The target is an endolysin.

Target sequence: MKLNKEGYLLITKHEGLSLKAYLCPAKIPTIGYGNTYYPDGKRVTLLDKEITKEFAFDIFKEIADRFAKRVDTLVTKEINQNQFNALVSFAYNVGTGNFSSSTLLKKVNINPSDLSIKSEFLRWNKANKVVINGLTNRRNEEANIYFS

Starting binder sequence: SALEELREAVRDFRDANQPSFLHPGPGPLDDPDRAIADLERAVEDLEGDDRREAEANLREKRAMRDRLRELRARLQ

Predicted complex (target, then binder):
Amino acid sequence: MKLNKEGYLLITKHEGLSLKAYLCPAKIPTIGYGNTYYPDGKRVTLLDKEITKEFAFDIFKEIADRFAKRVDTLVTKEINQNQFNALVSFAYNVGTGNFSSSTLLKKVNINPSDLSIKSEFLRWNKANKVVINGLTNRRNEEANIYFS
Amino acid sequence: SALEELREAVRDFRDANQPSFLHPGPGPLDDPDRAIADLERAVEDLEGDDRREAEANLREKRAMRDRLRELRARLQ
Repeated sequence: MKLNKEGYLLITKHEGLSLKAYLCPAKIPTIGYGNTYYPDGKRVTLLDKEITKEFAFDIFKEIADRFAKRVDTLVTKEINQNQFNALVSFAYNVGTGNFSSSTLLKKVNINPSDLSIKSEFLRWNKANKVVINGLTNRRNEEANIYFS
Repeated sequence: SALEELREAVRDFRDANQPSFLHPGPGPLDDPDRAIADLERAVEDLEGDDRREAEANLREKRAMRDRLRELRARLQ
């Protein structure tokens, strides 16, 4: 499976856009739609030149498609496009390591229709042990899309 | 081919080791030993499902580090 237009919109909505490099809350130089490295593997630095919106989307799409490929590999059950988009948005935000190890993925691979999957999305709402409203909102939207 | 495998493994590691909003994040994203050490420390403070998930993640990162070491050795 691959992301569709709604999948890209879901991720970009929650990641936001910056045309200038900045420090994310984890103190990592970040640019574009939450990207900490470019598709060639070079890390973002605070000295990097401002990018265009078109370039920001291009680097985002290449990396997001890599996350989508990994999610497609990890999910062993048949799922629909909304479920796939929600899972890729989750993996993009928490990283493929957290996704691959998650009880969320485990439950999806047992039964994609398990209603407790909603609560597994919602558990992923903290940064540095503190609940973050933006993460809770994102997890709720991802869960709602998963079941829509 | 061996070089392409190494490049892919490095990208896989970086994707797996995105800055964590849920656990103390590692420093630079390209240091597997540091990422493993940071995750080991984080596991000590976790319980229940959070701990089980972090321990599974730790096993995966150790496997990725071992794969990177293997690929680098083949290229020498």

All structures and binding effects described here are computed predictions, not measurements.

## Mutant 1: D50T

D50T is expected to hurt binding relative to the reference, meaning the best design so far, here the starting minibinder. D50, in the binder's third helix, forms a salt bridge with target R123. Threonine has no charge to offer that arginine, and the mutant cannot be placed on the target with confidence. The lost charge pair is the likely cause.

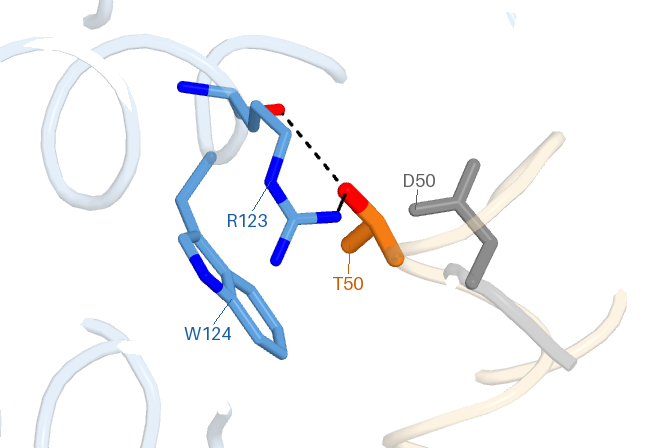
D50T beside target R123 and W124, with the old side chain in gray, the new one in orange and target residues in blue. Dashes in these pictures mark polar contacts in a single prediction; only those that persist from model to model count as bonds in the text.

## Mutant 2: E53A

E53A is also expected to hurt. One helical turn along, binder E53 shares the pairing with target R123, rests against S102 and hydrogen-bonds to both the backbone and side chain of T103. Alanine can make none of these polar links, and no reliable complex emerges. They seem to outweigh any repulsion between E53 and the target's nearby E120.

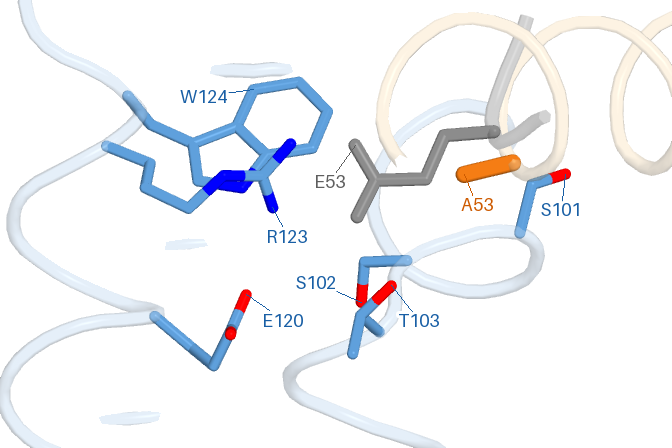
E53A, laid onto the earlier design's pose, near target S102, T103, E120 and R123.

## Mutant 3: F21A

F21A is expected to hurt badly. Binder F21 sits in the loop after the first helix, its ring lying against target N93, A127 and L135. Cutting it back to a methyl group leaves the binding mode uncertain, probably because alanine covers so little of this partly nonpolar patch.

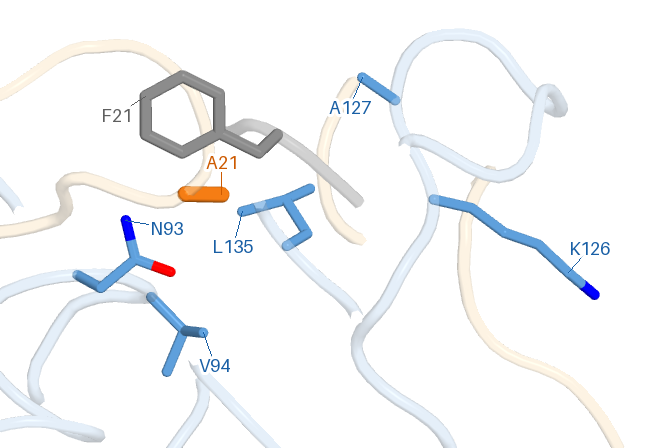
F21A with target N93, A127 and L135.

## Mutant 4: D15Y

A large loss is expected from D15Y. Binder D15, in the first helix, forms a salt bridge with target R66, hydrogen-bonds to Y37 and touches F67, while its backbone hydrogen-bonds to T96. The tyrosine mutant has no dependable placement. A bulky, neutral ring plausibly fits poorly where a small carboxylate meets several partners at once.

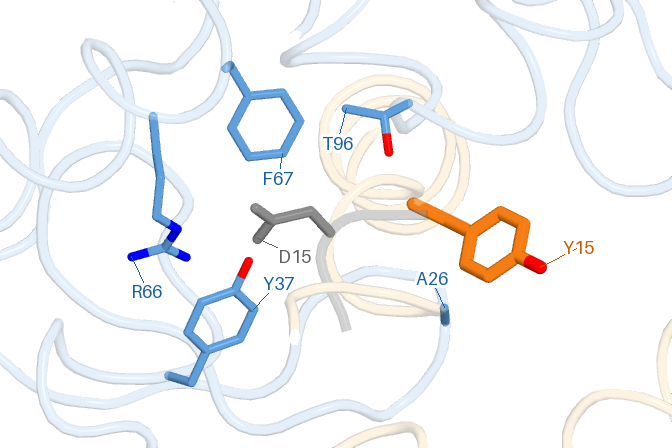
D15Y, overlaid on the earlier design's pose, among target Y37, R66, F67 and T96.

## Mutant 5: E53V

E53V is expected to hurt. Valine offers more nonpolar surface than alanine, but it too cannot replace the glutamate's bonds to target T103 and R123, and the complex is again poorly defined. Together, the two mutants suggest that this site needs polar reach.

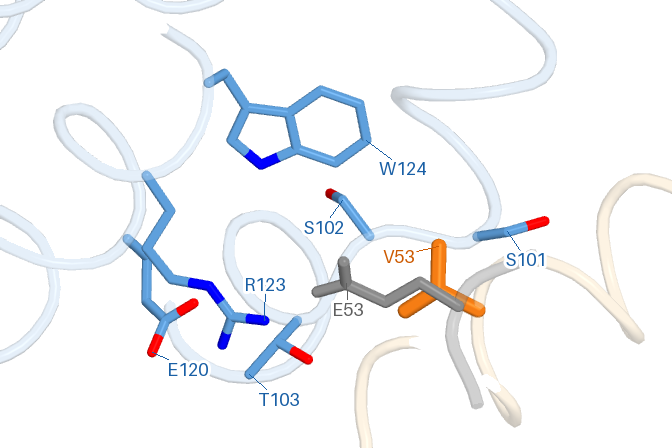
E53V near target S102, T103, E120 and R123.

## Mutant 6: P26N

P26N is expected to help. In the binder's loop, P26 only grazes target I28, whereas the asparagine hydrogen-bonds to the backbone of target V94. Proline has no hydrogen to donate, so the new amide may turn a nearly idle position into a useful one. Removing the proline ring could also let the loop settle differently. This mutant becomes the reference.

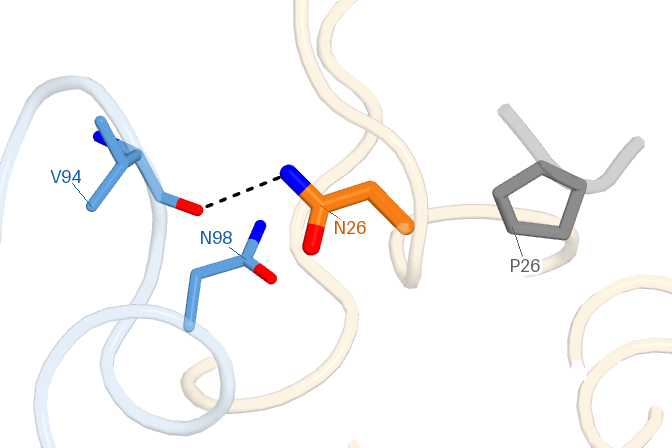
P26N near target V94 and N98, with the old binder laid onto the new pose.

## Mutant 7: N57A

With N57A, binding is expected to suffer greatly. Binder N57, in the third helix, hydrogen-bonds to target N98 through its side chain and to S101 through its backbone. Alanine keeps the backbone but loses the amide, and the mutant finds no convincing position on the target. The bond to N98 may help hold this helix in register.

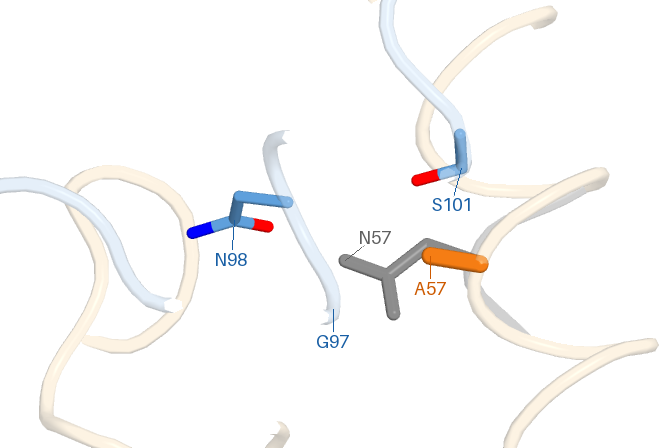
N57A with target G97, N98 and S101.

## Mutant 8: D15Q

D15Q is expected to hurt severely. Glutamine can still form hydrogen bonds, but it is longer than aspartate and cannot make the salt bridge to target R66. The model cannot settle on a complex, which suggests that polarity alone is not enough at binder position 15.

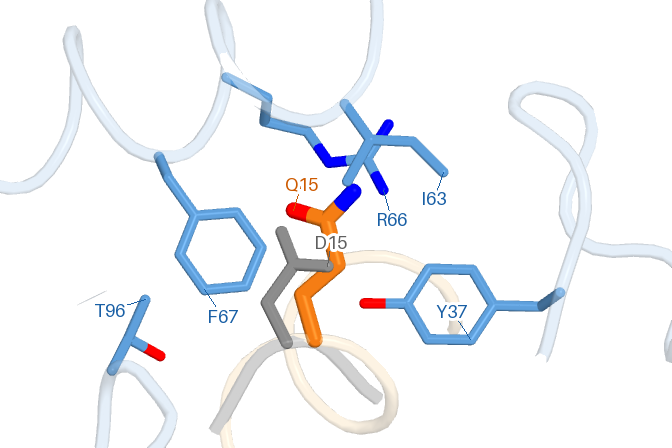
D15Q, superimposed on the earlier design's pose, near target Y37, R66, F67 and T96.

## Mutant 9: D15L

D15L, too, is expected to do considerable harm. Leucine branches at the same carbon as aspartate and might suit the rings of target Y37 and F67, but it can neither hydrogen-bond to Y37 nor pair with R66. With the binding mode again unresolved, a roughly similar shape appears insufficient without the carboxylate.

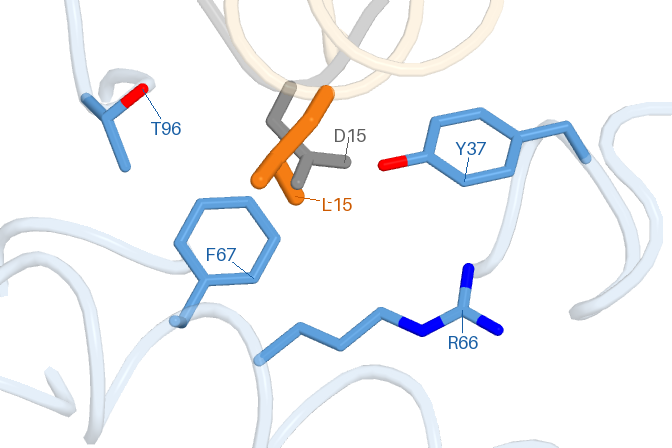
D15L among target Y37, R66, F67 and T96.

## Mutant 10: D30H

D30H is expected to hurt a great deal. Binder D30, further along the loop, forms a salt bridge with target R43. Histidine is bulkier and neutral or positive, so it cannot supply the opposite charge. No trustworthy complex is obtained, consistent with this pair helping to tether the loop.

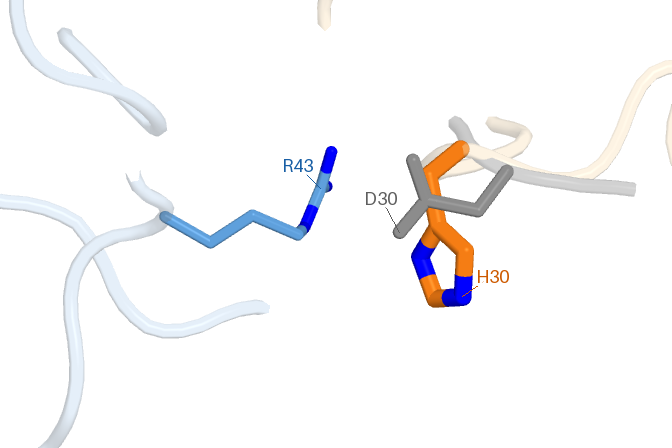
D30H beside target R43.

## Mutant 11: R11K

For R11K, the expected result is a steep drop in binding. Binder R11, in the first helix, lies against target R66 despite their shared positive charge. Lysine keeps that charge but gives up the flat guanidinium group, and the mutant's placement becomes uncertain. The contacts do not explain why so conservative a swap costs so much.

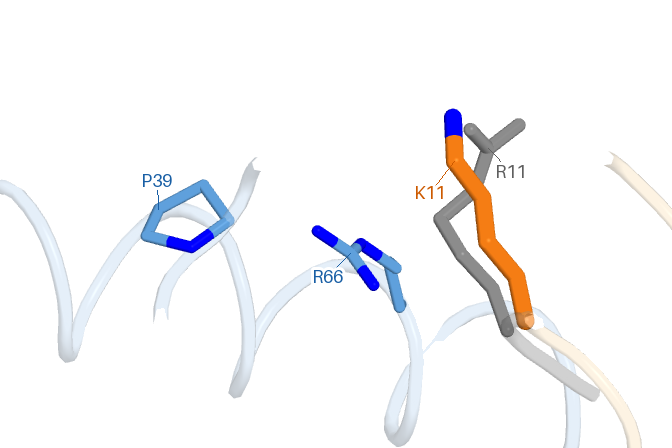
R11K with target P39 and R66.

## Mutant 12: A16N

A16N is expected to hurt substantially. In the reference, binder A16 uses its backbone to hydrogen-bond to target T96 and G97, so the first helix comes very close to the target here. The asparagine mutant yields no credible arrangement. A larger side chain may prevent this close approach, and asparagine is also less comfortable in a helix than alanine.

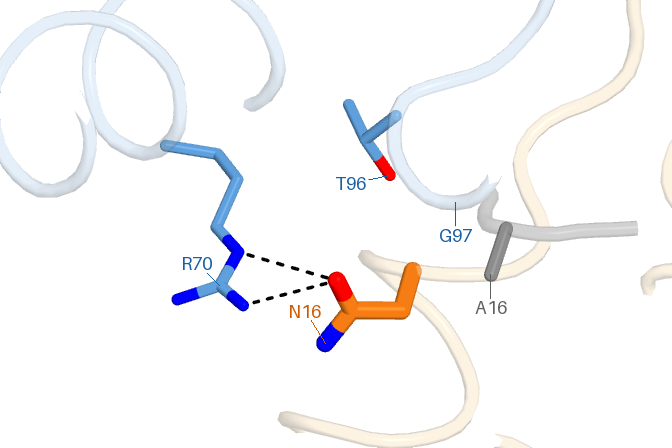
A16N near target R70, T96 and G97.

## Mutant 13: Q18K

Q18K is expected to help. In the reference, binder Q18, just past the first helix, hydrogen-bonds to the backbone of target Y92. Lysine keeps such a bond and also lies against target F67 and Y92, probably because its long hydrocarbon stem suits their aromatic rings.

The first helix gains contacts too: binder E8 and D12 form salt bridges with target R66, and binder R11 meets target Y37. The benefit may therefore come partly from a better seated helix. The reference now carries P26N and Q18K.

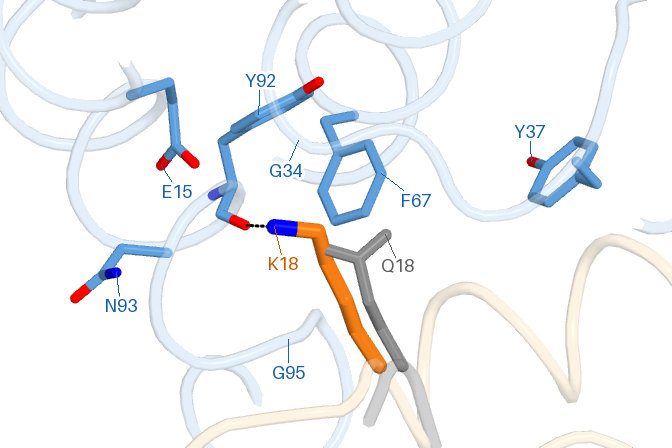
Q18K with target E15, Y37, F67, Y92 and N93.

## Mutant 14: K18A

K18A is expected to hurt heavily. Alanine loses the lysine's contacts with target F67 and Y92, including the hydrogen bond, and touches target Y37 instead as the binder shifts. The salt bridges from binder E8 and D12 to target R66 disappear, as does the contact of binder R11 with target Y37. These are the neighboring contacts that arrived with lysine, supporting the idea that position 18 helps seat the helix.

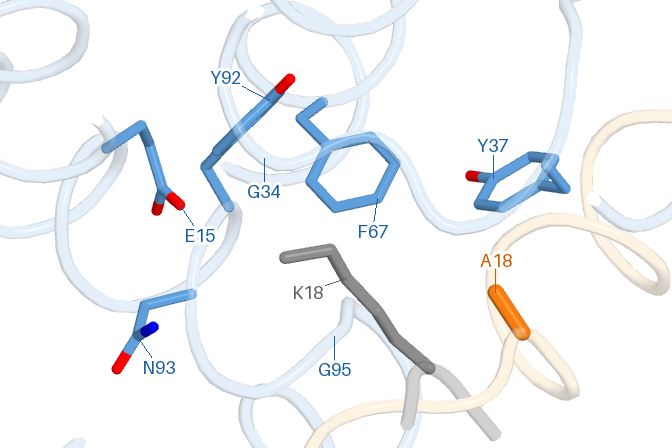
K18A with target E15, Y37, F67, Y92 and N93.

## Mutant 15: D15E

D15E is expected to carry a heavy penalty. Glutamate keeps the negative charge and adds only a methylene group, yet the model cannot place the binder reliably. Charge alone therefore seems insufficient. The carboxylate probably has to sit at aspartate's distance from the backbone to engage target Y37 and R66 while that backbone stays bonded to target T96.

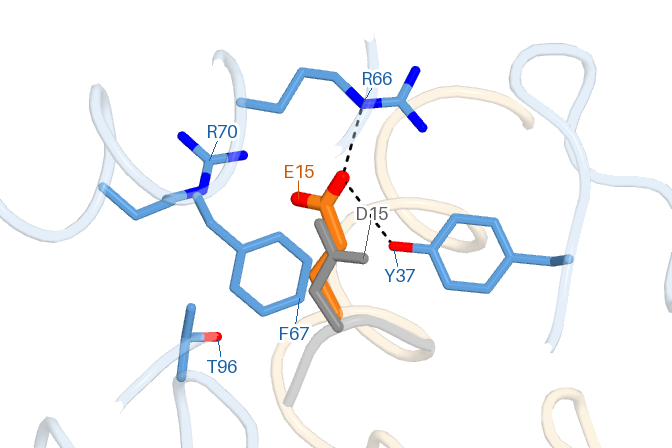
D15E among target Y37, R66, F67, R70 and T96.

## Mutant 16: D15Q

Made this time on the reference containing K18, D15Q is again expected to hurt severely. The complex remains ill defined, even though this reference has binder E8 and D12 paired with target R66. Those acids apparently cannot stand in for D15, which also links to target Y37, F67 and T96.

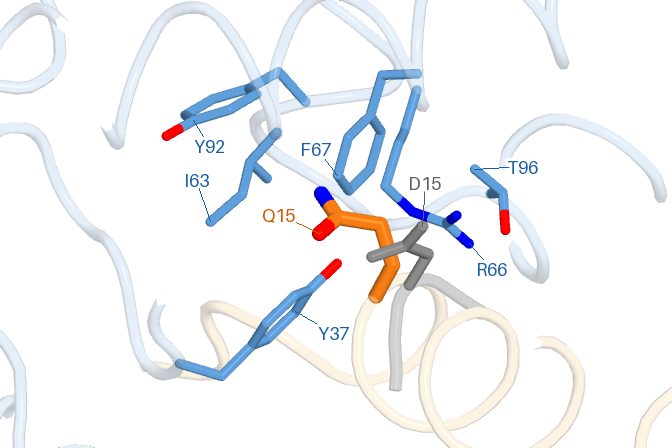
D15Q, laid onto the earlier design's pose, near target Y37, R66, F67, Y92 and T96.

## Mutant 17: R11L

R11L is expected to help. Leucine preserves the arginine's contacts with target Y37 and R66 without bringing a positive charge next to R66. Relief of that repulsion is a plausible reason, and it fits the lack of benefit from lysine, though not the size of lysine's penalty. Elsewhere, binder D49 comes near the like-charged target E120, evidently without cancelling the gain. R11L joins P26N and Q18K in the reference.

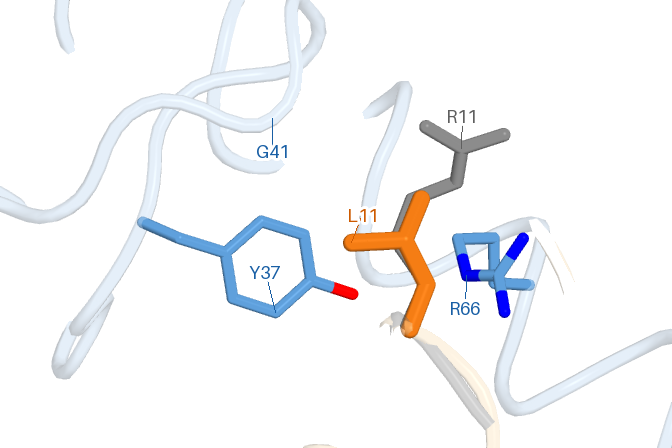
R11L with target Y37, G41 and R66.

## Mutant 18: D30Y

D30Y is expected to hurt. The tyrosine rests against target R43, but the salt bridge is gone. Binder R14 and L29 also lose contact with R43, and binder K18 with target F67. As with histidine, a ring seems a poor substitute for the negative charge, so the reference keeps D30.

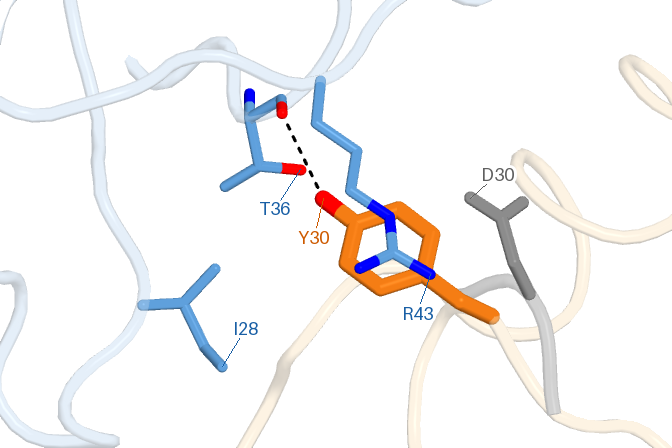
D30Y near target I28, T36 and R43.

## The resulting design

The best design combines R11L, Q18K and P26N. It has a confidently modelled interface and is predicted to bind far better than the starting binder.

Final binder sequence: SALEELREAVLDFRDANKPSFLHPGNGPLDDPDRAIADLERAVEDLEGDDRREAEANLREKRAMRDRLRELRARLQ

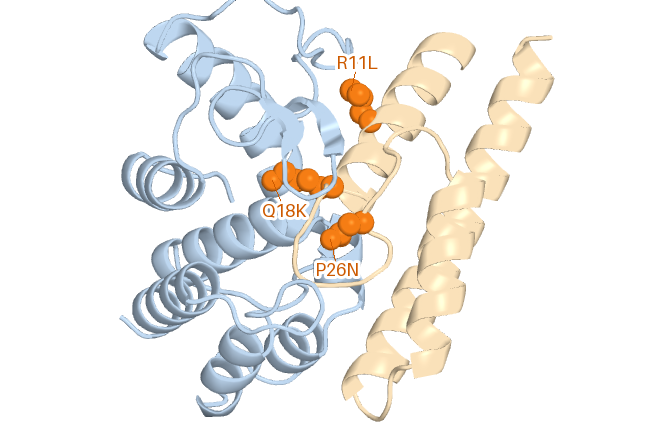
The whole final complex, with the target in pale blue, the binder in pale orange and side chains that differ from the start as orange spheres.

## What this target wants

In the binder's first helix, the predictions favor aspartate at 15, facing target Y37, R66 and F67. Tyrosine, leucine, glutamine and even glutamate are all expected to hurt greatly there. They favor a small residue at 16, where the backbone meets target T96 and G97, and nonpolar leucine over a positive charge at 11, beside target R66. Binder E8 and D12 add salt bridges to that same arginine, though neither was mutated.

In the loop, the predictions favor a long side chain with a hydrogen-bonding tip at 18, with lysine reaching target F67 and Y92. They prefer phenylalanine to alanine at 21, which in the final model lies against target P25 and A127, and an acid at 30 for target R43. Asparagine is preferred to proline at 26, although its bond to target V94 is not evident in the final model, so the reason remains tentative.

In the third helix, the predictions favor acids at 50 and 53 for target R123, with E53 also bonding to target T103, and asparagine at 57 for target N98. Overall, they argue against removing the acids that face the target's arginines, adding bulk where the backbones meet, and trimming binder K18, F21, E53 or N57 to alanine.